Side-chain changes in a minibinder against a PTS sugar transporter subunit IIB

The site on this target, a PTS sugar transporter subunit IIB from Bacillaceae, poses a problem of mixed chemistry. Methionine, leucine and proline side chains lie among serine hydroxyls, exposed backbone and basic residues, so a binder must cover nonpolar surface without stranding the polar groups beside it.

Target sequence: MRNILLVCAAGMSTSLLVQKMEKEAASMGHEGKIWAVSVDEINAHIDSADIVLVGPQIRYKLPKLKELGNEKGIPVEMINPSDYGMMNARNILEASFKILDGKGA

Starting minibinder, 91 residues: PSLEEEFGELFRRAEGMSRREIVREINRLVRKAEIDDDDAFVDLMKRVWNELMRAAGGDEDLELLAQDIVFPIQDKLFAHLKRRQARAAAQ

Computed backbone of the complex, before any changes:
């Protein structure tokens, strides 16, 4: 229901963030897919996402990615850099759910 | 000084260093990390983040520069953790 797509620069630490987000989401009773792709892959995945989260390392791509999301009615937001750097999965999830809750109104 | 403080000190003096010297120092500091699980990695990253933000002193431009350094450090520390875990599993 709440499918969350991360778009990040290639890096092994992104897989840990996804793992932590999956664990935290399960403990919060939420269901939905959480996965990460590179920027090159976004077009193949964006239609499956309810929200797109953009890694701070590729913030320069954010305007173009927001444009794509707007065309498809999918919110696109950058991950807070401190939450990404400190692996603060709960904060990232709560921010995402707040946006999704507002979308459903 | 703590490992996270050494990363902060590296950030403060990086302006006077070549790219090669910066990478060498990052690699040296990463090898000192005694992290053996994901929780230890995350705890160290929180401390490193806080040290780099302190060194940036609230200056927005310096905070962006700190981010340019911290995420490569994060990736190298995570790779270091995985190498330590792989060696332990092979024993």
């Amino acid at each position: 229901m709440r499918n969350i797509l991360l778009v990040c620069a290639a890096g092994m630490s992104t897989s840990l963030l996804v793992q932590k987000m999956e664990k935290e989401a399960a403990s919060m009773g939420h269901e939905g897919k959480i996965w990460a792709v590179s920027v090159d892959e976004i077009n193949a995945h964006i239609d499956s996402a309810d929200i797109v989260l953009v890694g701070p390392q590729i913030r320069y791509k954010l305007p173009k990615l927001k444009e794509l999301g707007n065309e498809k009615g999918i919110p696109v937001e950058m991950i807070n850099p401190s939450d990404y750097g400190m692996m603060n999965a709960r904060n990232i999830l709560e921010a995402s759910f707040k946006i999704l809750d507002g979308k459903g109104a | 000084p703590s490992l996270e403080e050494e990363f902060g000190e590296l950030f403060r003096r990086a302006e006077g260093m070549s790219r090669r010297e910066i990478v060498r120092e990052i690699n040296r500091l990463v090898r000192k990390a005694e992290i053996d699980d994901d929780d230890a990695f995350v705890d160290l990253m929180k401390r490193v983040w806080n040290e780099l933000m302190r060194a940036a002193g609230g200056d927005e431009d310096l905070e962006l520069l700190a981010q340019d350094i911290v995420f490569p450090i994060q990736d190298k520390l995570f790779a270091h953790l995985k190498r330590r875990q792989a060696r332990a599993a092979a024993q």

All structures and outcomes here are computed rather than measured, with each shift in binding reflecting how a predictive model judges the interface. The binder meets the site with helices 3 and 4. Each candidate is built on the current lead, initially the starting design. Residues belong to the binder unless labelled as the target's.

(1) The first candidate combines Trp49Tyr and Leu64Phe. Trp49, in helix 3, lies against target Pro81, Ser82, Gly85 and Met86, while Leu64, in helix 4, only grazes target Arg59. The predicted effect is a large impairment. The model finds no reliable placement for the binder. Loss of the broad indole surface is a plausible cause, although the added bulk at position 64 cannot be excluded.

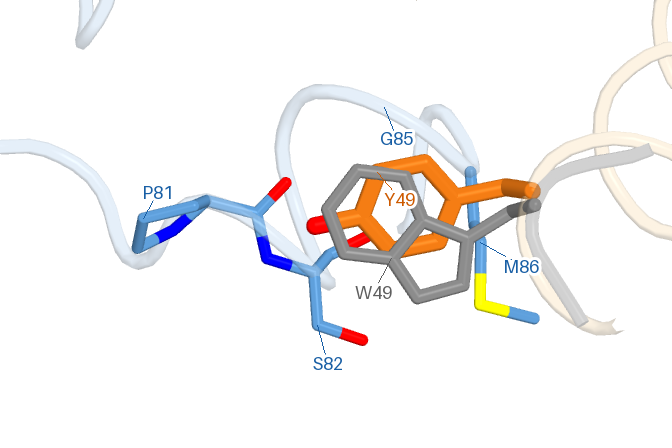
Trp49Tyr beside target Pro81, Ser82, Gly85 and Met86, with the old side chain gray, the new one orange and target residues blue. Only one of the repeated predictions is pictured each time, with dashes for its possible hydrogen bonds; the text follows the consensus of the predictions, so the two can differ.

(2) Asp38Leu, Trp49Phe and Phe78Trp come together. Besides the tryptophan, they replace Asp38, which touches target Leu16, and Phe78, which covers target Met12, Ser13 and Leu16. Swap them in and the design ends up a far weaker binder in the prediction. No dependable pose emerges. A smaller ring at 49 or crowding at 78 could be responsible, but the three effects cannot be separated.

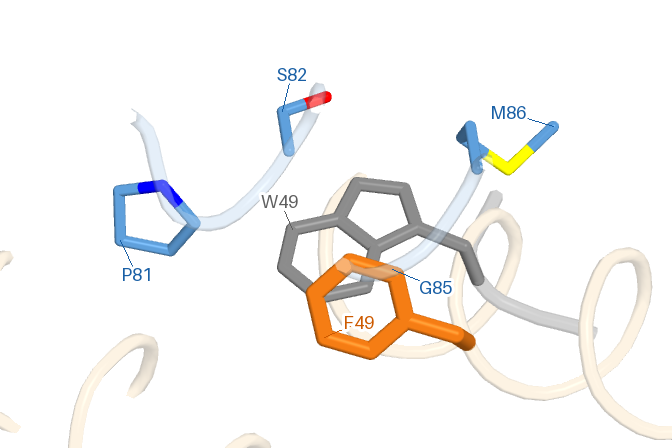
Trp49Phe with target Pro81, Ser82, Gly85 and Met86.

(3) Phe71Gln alters a helix 4 residue whose ring rests on target Pro56, Gln57, Tyr84 and Gly85. Against the current lead, this variant loses heavily on predicted affinity. Its binding geometry becomes uncertain. Because the change is made alone, the loss belongs to position 71, where a flexible polar amide probably cannot replace the ring's nonpolar packing.

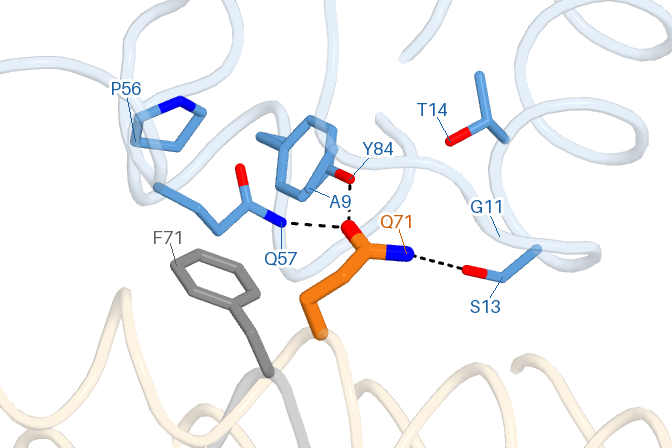
Phe71Gln among target residues including Pro56, Gln57 and Tyr84.

(4) This candidate carries Met45Ile, Gln74Trp and Lys82Ile. Gln74 touches target Ser13 and hydrogen-bonds to the backbone of target Gly85, while Met45 and Lys82 brush target Gly85 and Met12, respectively. The computed result is a severe impairment. The complex is too uncertain to read contacts from. Tryptophan may be too large for a polar spot that suits glutamine, though either isoleucine could contribute.

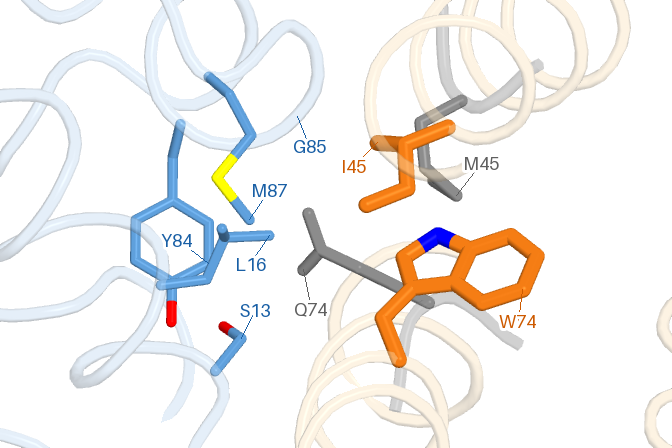
Gln74Trp and Met45Ile with target Ser13, Leu16, Tyr84, Gly85 and Met87.

(5) The changes are Asn50His, Phe78Tyr and Ala79Thr. Asn50 just reaches target Met86, Phe78 covers target Met12, Ser13 and Leu16, and Ala79 has no stable partner. With these swapped in, the design is expected to be a stronger binder, and it becomes the current lead. Tyr78 keeps the old ring's contacts, Thr79 now meets target Met12, and His50 makes no consistent contact. Fuller coverage of that methionine may explain the gain, but no single change can be credited.

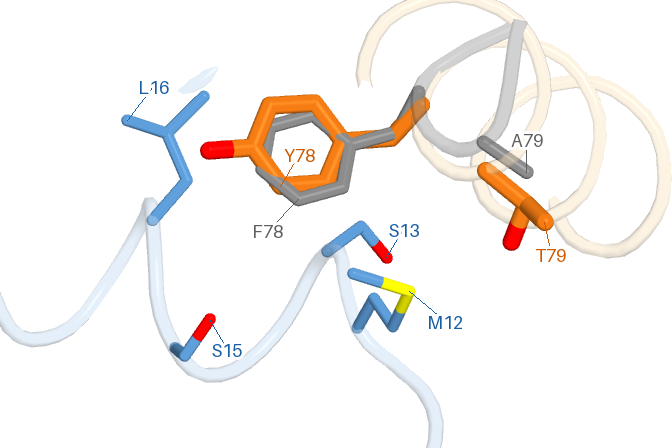
Phe78Tyr and Ala79Thr with target Met12, Ser13, Ser15 and Leu16.

(6) Lys46Trp is paired with Asp75His. In the current lead, Lys46 lies along target Met86 and Asp75 hydrogen-bonds to the backbone of target Met12. The variant loses by a wide margin on modelled affinity. It has no well-defined pose. Histidine may fail to reproduce the carboxylate's hydrogen bond, or the indole may crowd the methionine.

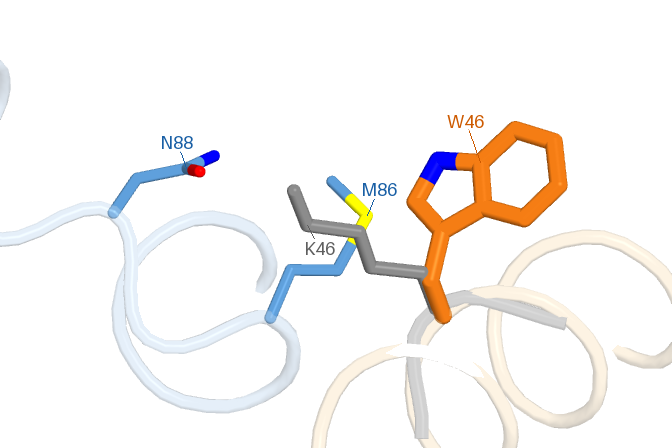
Lys46Trp, laid onto the earlier design's pose, with target Met86 and Asn88.

(7) Leu44Glu and Gln67Glu introduce two acids. Leu44 has no regular contact with the target, and Gln67 rests on target Pro81. The prediction is an improvement, and both changes pass into the current lead. Glu67 keeps the proline contact and forms a salt bridge with target Arg59, while Gln74 gains contact with target Met87. Glu44 stays out of the interface, so the new charge pair is the likelier cause, although it is not tested alone.

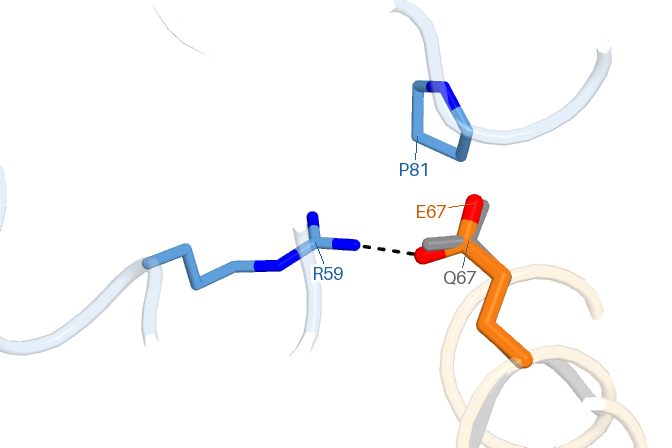
Gln67Glu with target Arg59 and Pro81.

(8) Asp38Glu, Phe71Val and Lys82Gln are combined. Asp38 touches target Leu16, Lys82 now rests on target Met12, and Phe71 reaches target Pro81 as well as its original partners. Swap these in and the binder ends up much weaker, as modelled. No trustworthy placement remains. Valine is nonpolar but probably too short to fill the ring's place, although the other changes may share the blame.

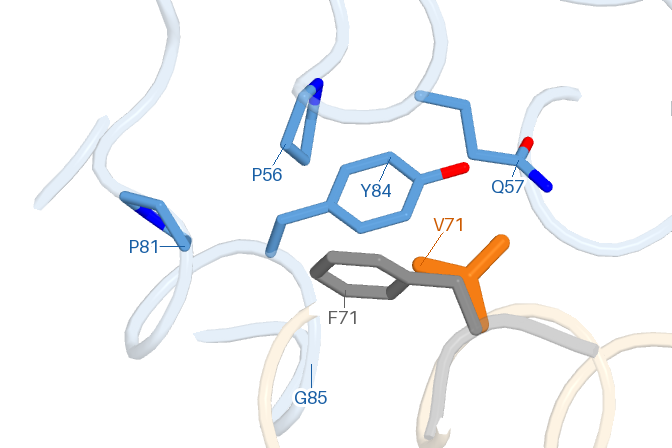
Phe71Val with target Pro56, Gln57, Pro81, Tyr84 and Gly85.

(9) Here Asp38Glu accompanies Glu67Ala and Tyr78Arg. Asp38 meets target Leu16, Glu67 pairs with target Arg59, and Tyr78 spans target Met12, Ser13 and Leu16. Against the current lead, the variant falls far behind on predicted affinity. The model cannot settle on a complex. Removing the salt bridge while placing a charge on a largely nonpolar patch offers two plausible reasons.

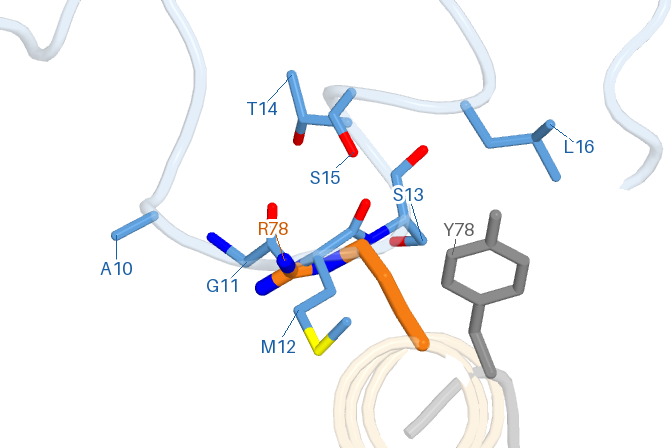
Tyr78Arg, laid onto the earlier design's pose, with target residues Ala10 through Leu16.

(10) Asp38Asn, Met45Lys and Phe71Glu are made together. Asp38 contacts target Leu16, Met45 skims target Gly85 and Met86, and Phe71 occupies the patch around target Pro56 and Tyr84. A large impairment is predicted. The binder has no reliable position, perhaps because burying new charges is costly. The result agrees with the earlier polar replacement of Phe71.

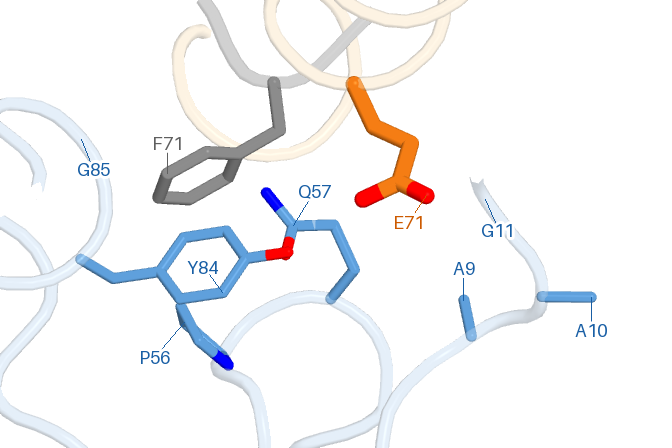
Phe71Glu among target residues including Pro56, Gln57, Tyr84 and Gly85.

(11) Ser18Thr alters a loop residue with no lasting target contact, and Asp38Glu lengthens the acid beside target Leu16. Swap in both and the design is expected to bind much like the current lead, which is retained. Glu38 still touches the leucine, and Thr18 gains no partner. This suggests that Asp38Glu is not the main liability in candidates 8 and 9.

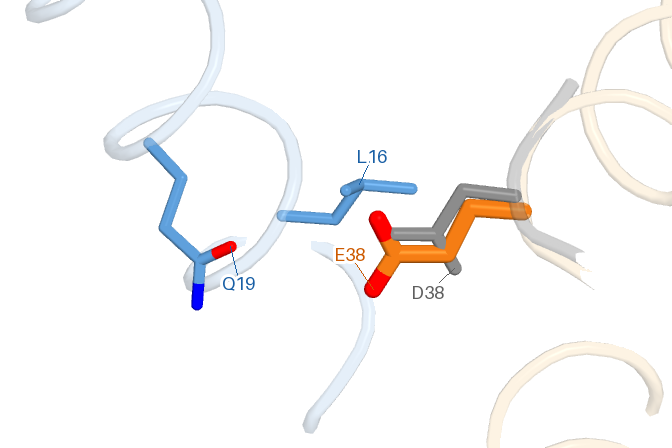
Asp38Glu with target Leu16 and Gln19.

(12) Leu64Met is joined by Asp75Asn. Leu64 grazes target Arg59, while Asp75 in this lead touches target Gly11 and hydrogen-bonds to target Ser13. Against the current lead, the variant loses badly on computed affinity. Met64 remains marginal, and Asn75 only brushes target Ala10 through Ser13, without the hydrogen bond. Val42 loses target Met87 and Gln74 its packing on target Ser13, although Trp49 gains a hydrogen bond to target Ser82 and contact with target Gly85. The charge at 75 probably matters, since carboxylates pair well with backbone NH groups and hydroxyls.

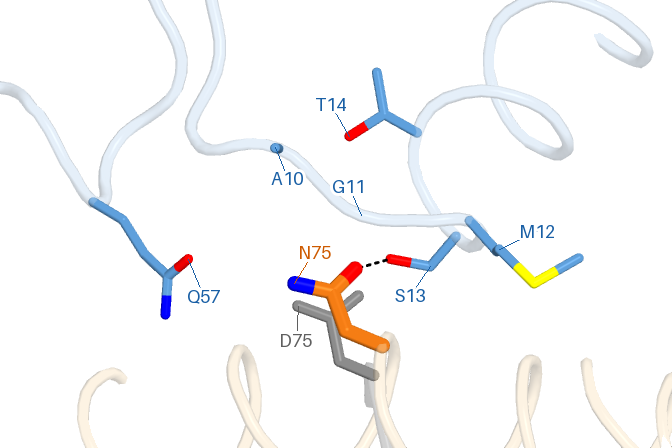
Asp75Asn with target Ala10 through Thr14 and Gln57.

(13) Glu4Asp shortens a helix 1 residue outside the interface. Its predicted effect on binding is a wash, and the lead is unchanged. Asp4 likewise finds no target partner, as expected for a remote change that preserves charge.

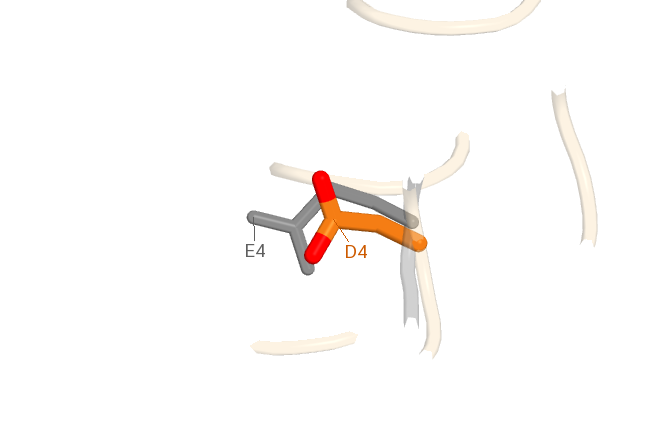
Glu4Asp, with no target residue near enough to draw.

(14) Trp49Phe and Glu67Asp shrink two side chains while keeping their chemical class. Trp49 covers target Pro81, Ser82 and Met86, and Glu67 engages target Arg59 and Pro81. With both in place, the design ends up a far weaker binder in the model. Its pose is unresolved, perhaps because the shorter groups no longer reach their partners. Every replacement of Trp49 so far has fared poorly, though always alongside other changes.

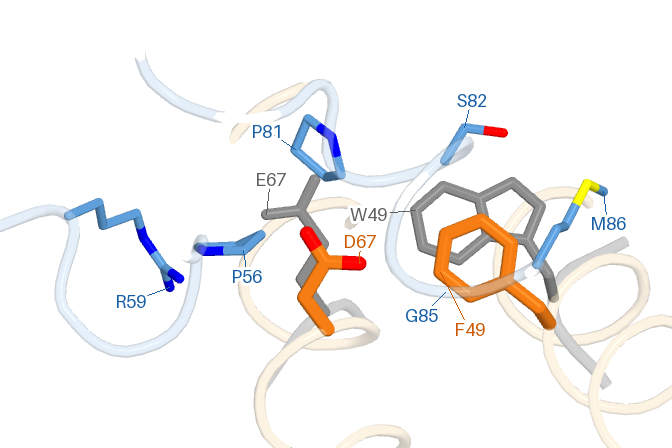
Trp49Phe and Glu67Asp with target Pro56, Arg59, Pro81, Ser82, Gly85 and Met86.

(15) Phe71Tyr adds a hydroxyl to the ring seated on target Pro56, Gln57, Pro81, Tyr84 and Gly85. Against the current lead, the variant loses on predicted affinity. Tyr71 keeps most of the packing and hydrogen-bonds to the backbone of target Pro81, and Trp49 gains contact with target Gly85. These contacts do not explain the loss; possibly the new bond fails to repay the cost of dehydrating the hydroxyl.

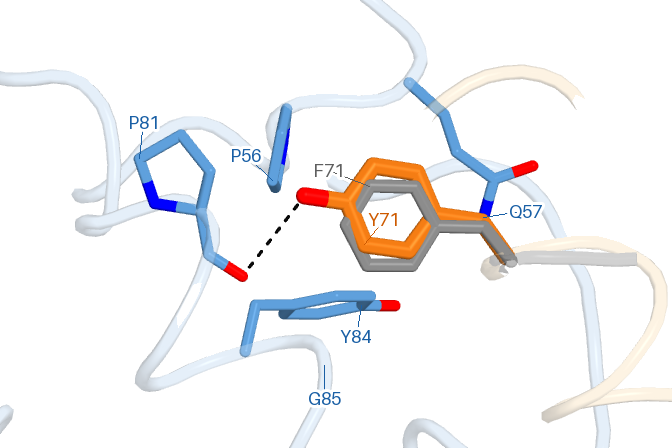
Phe71Tyr with target Pro56, Gln57, Pro81, Tyr84 and Gly85.

(16) Pro72Glu replaces a helix 4 proline that has no stable target contact. The model indicates an improvement, and this candidate becomes the current lead. Glu72 has no regular partner either, but Gln74 gains a hydrogen bond to target Ser13 and Val42 regains target Lys20. The effect is probably indirect: proline disrupts helical hydrogen bonding, and its removal may let neighboring residues seat better.

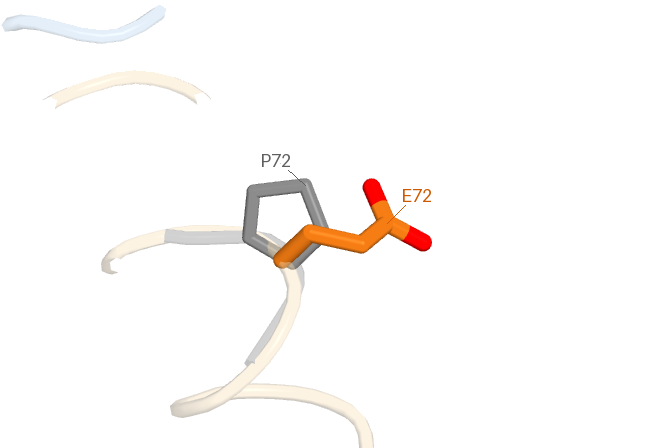
Pro72Glu, with no target residue close enough to show.

(17) Lys82Arg exchanges the basic residue resting on target Met12. Swap it in and the design is predicted to bind about as well as the current lead, which stays in place. Arg82 keeps the same contact, suggesting that either long side chain serves here.

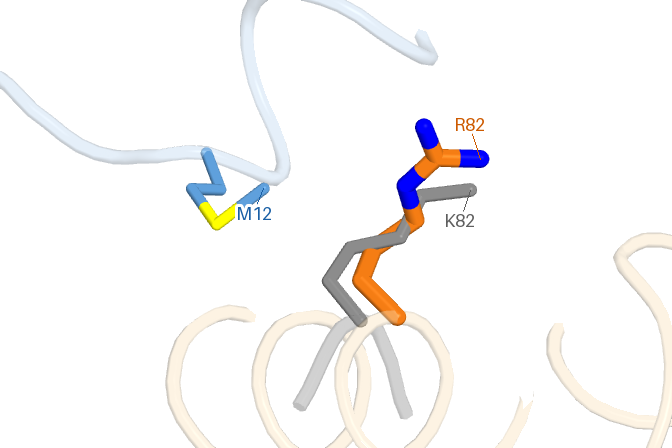
Lys82Arg with target Met12.

(18) Phe71Leu puts an aliphatic group where the ring meets target Pro56, Gln57, Pro81, Tyr84 and Gly85. Against the current lead, the variant loses on modelled affinity. Leu71 keeps target Pro56, Gln57 and Tyr84 but gives up the other partners, while Gln74 gains contact with target Tyr84. Leucine appears to supply suitable chemistry with too little reach.

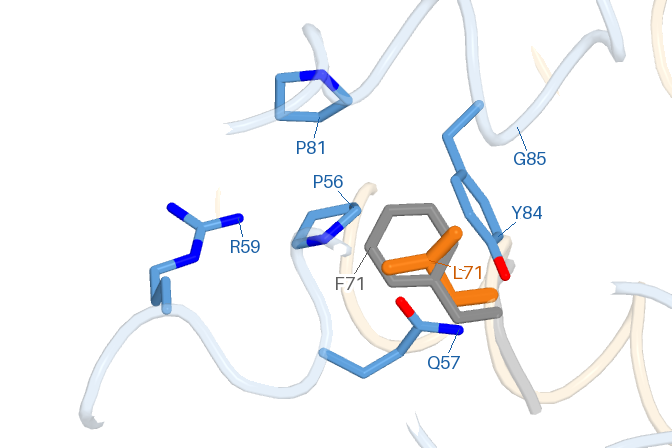
Phe71Leu with target Pro56, Gln57, Arg59, Pro81, Tyr84 and Gly85.

The best design overall is candidate 16, which carries Leu44Glu, Asn50His, Gln67Glu, Pro72Glu, Phe78Tyr and Ala79Thr. Its interface is confidently modelled, and its predicted binding is far better than that of the starting design.

Final sequence: PSLEEEFGELFRRAEGMSRREIVREINRLVRKAEIDDDDAFVDEMKRVWHELMRAAGGDEDLELLAEDIVFEIQDKLYTHLKRRQARAAAQ

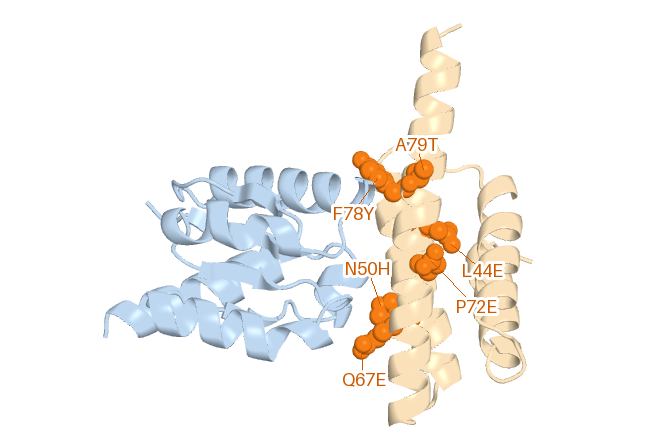
The whole final complex, with the target pale blue, the binder pale orange and side chains that differ from the start as orange spheres.

The predictions favor aromatic packing flanked by well-placed polar groups. The clearest preference is phenylalanine at 71, on the patch around target Pro56 and Tyr84, where tyrosine and leucine do worse and glutamine far worse. Evidence from combined changes supports tryptophan at 49 over target Pro81 and Met86, and tyrosine or phenylalanine at 78 over target Met12 and Leu16. It also supports glutamate at 67 opposite target Arg59, aspartate at 75 beside target Met12 and Ser13, and glutamine at 74, which bonds to target Ser13 and the backbone of target Tyr84 and Gly85.

Around this core, Phe41 and Val42 cover target Met87, Lys46 and His50 meet target Met86, and Thr79 and Lys82 meet target Met12. Conservative changes at 38 and 82 appear neutral, and glutamate is preferred to proline at 72. The predictions argue against shrinking the central aromatics, replacing them with charged groups, neutralizing the acids at 67 and 75, or adding bulky rings at 46, 74 and 75.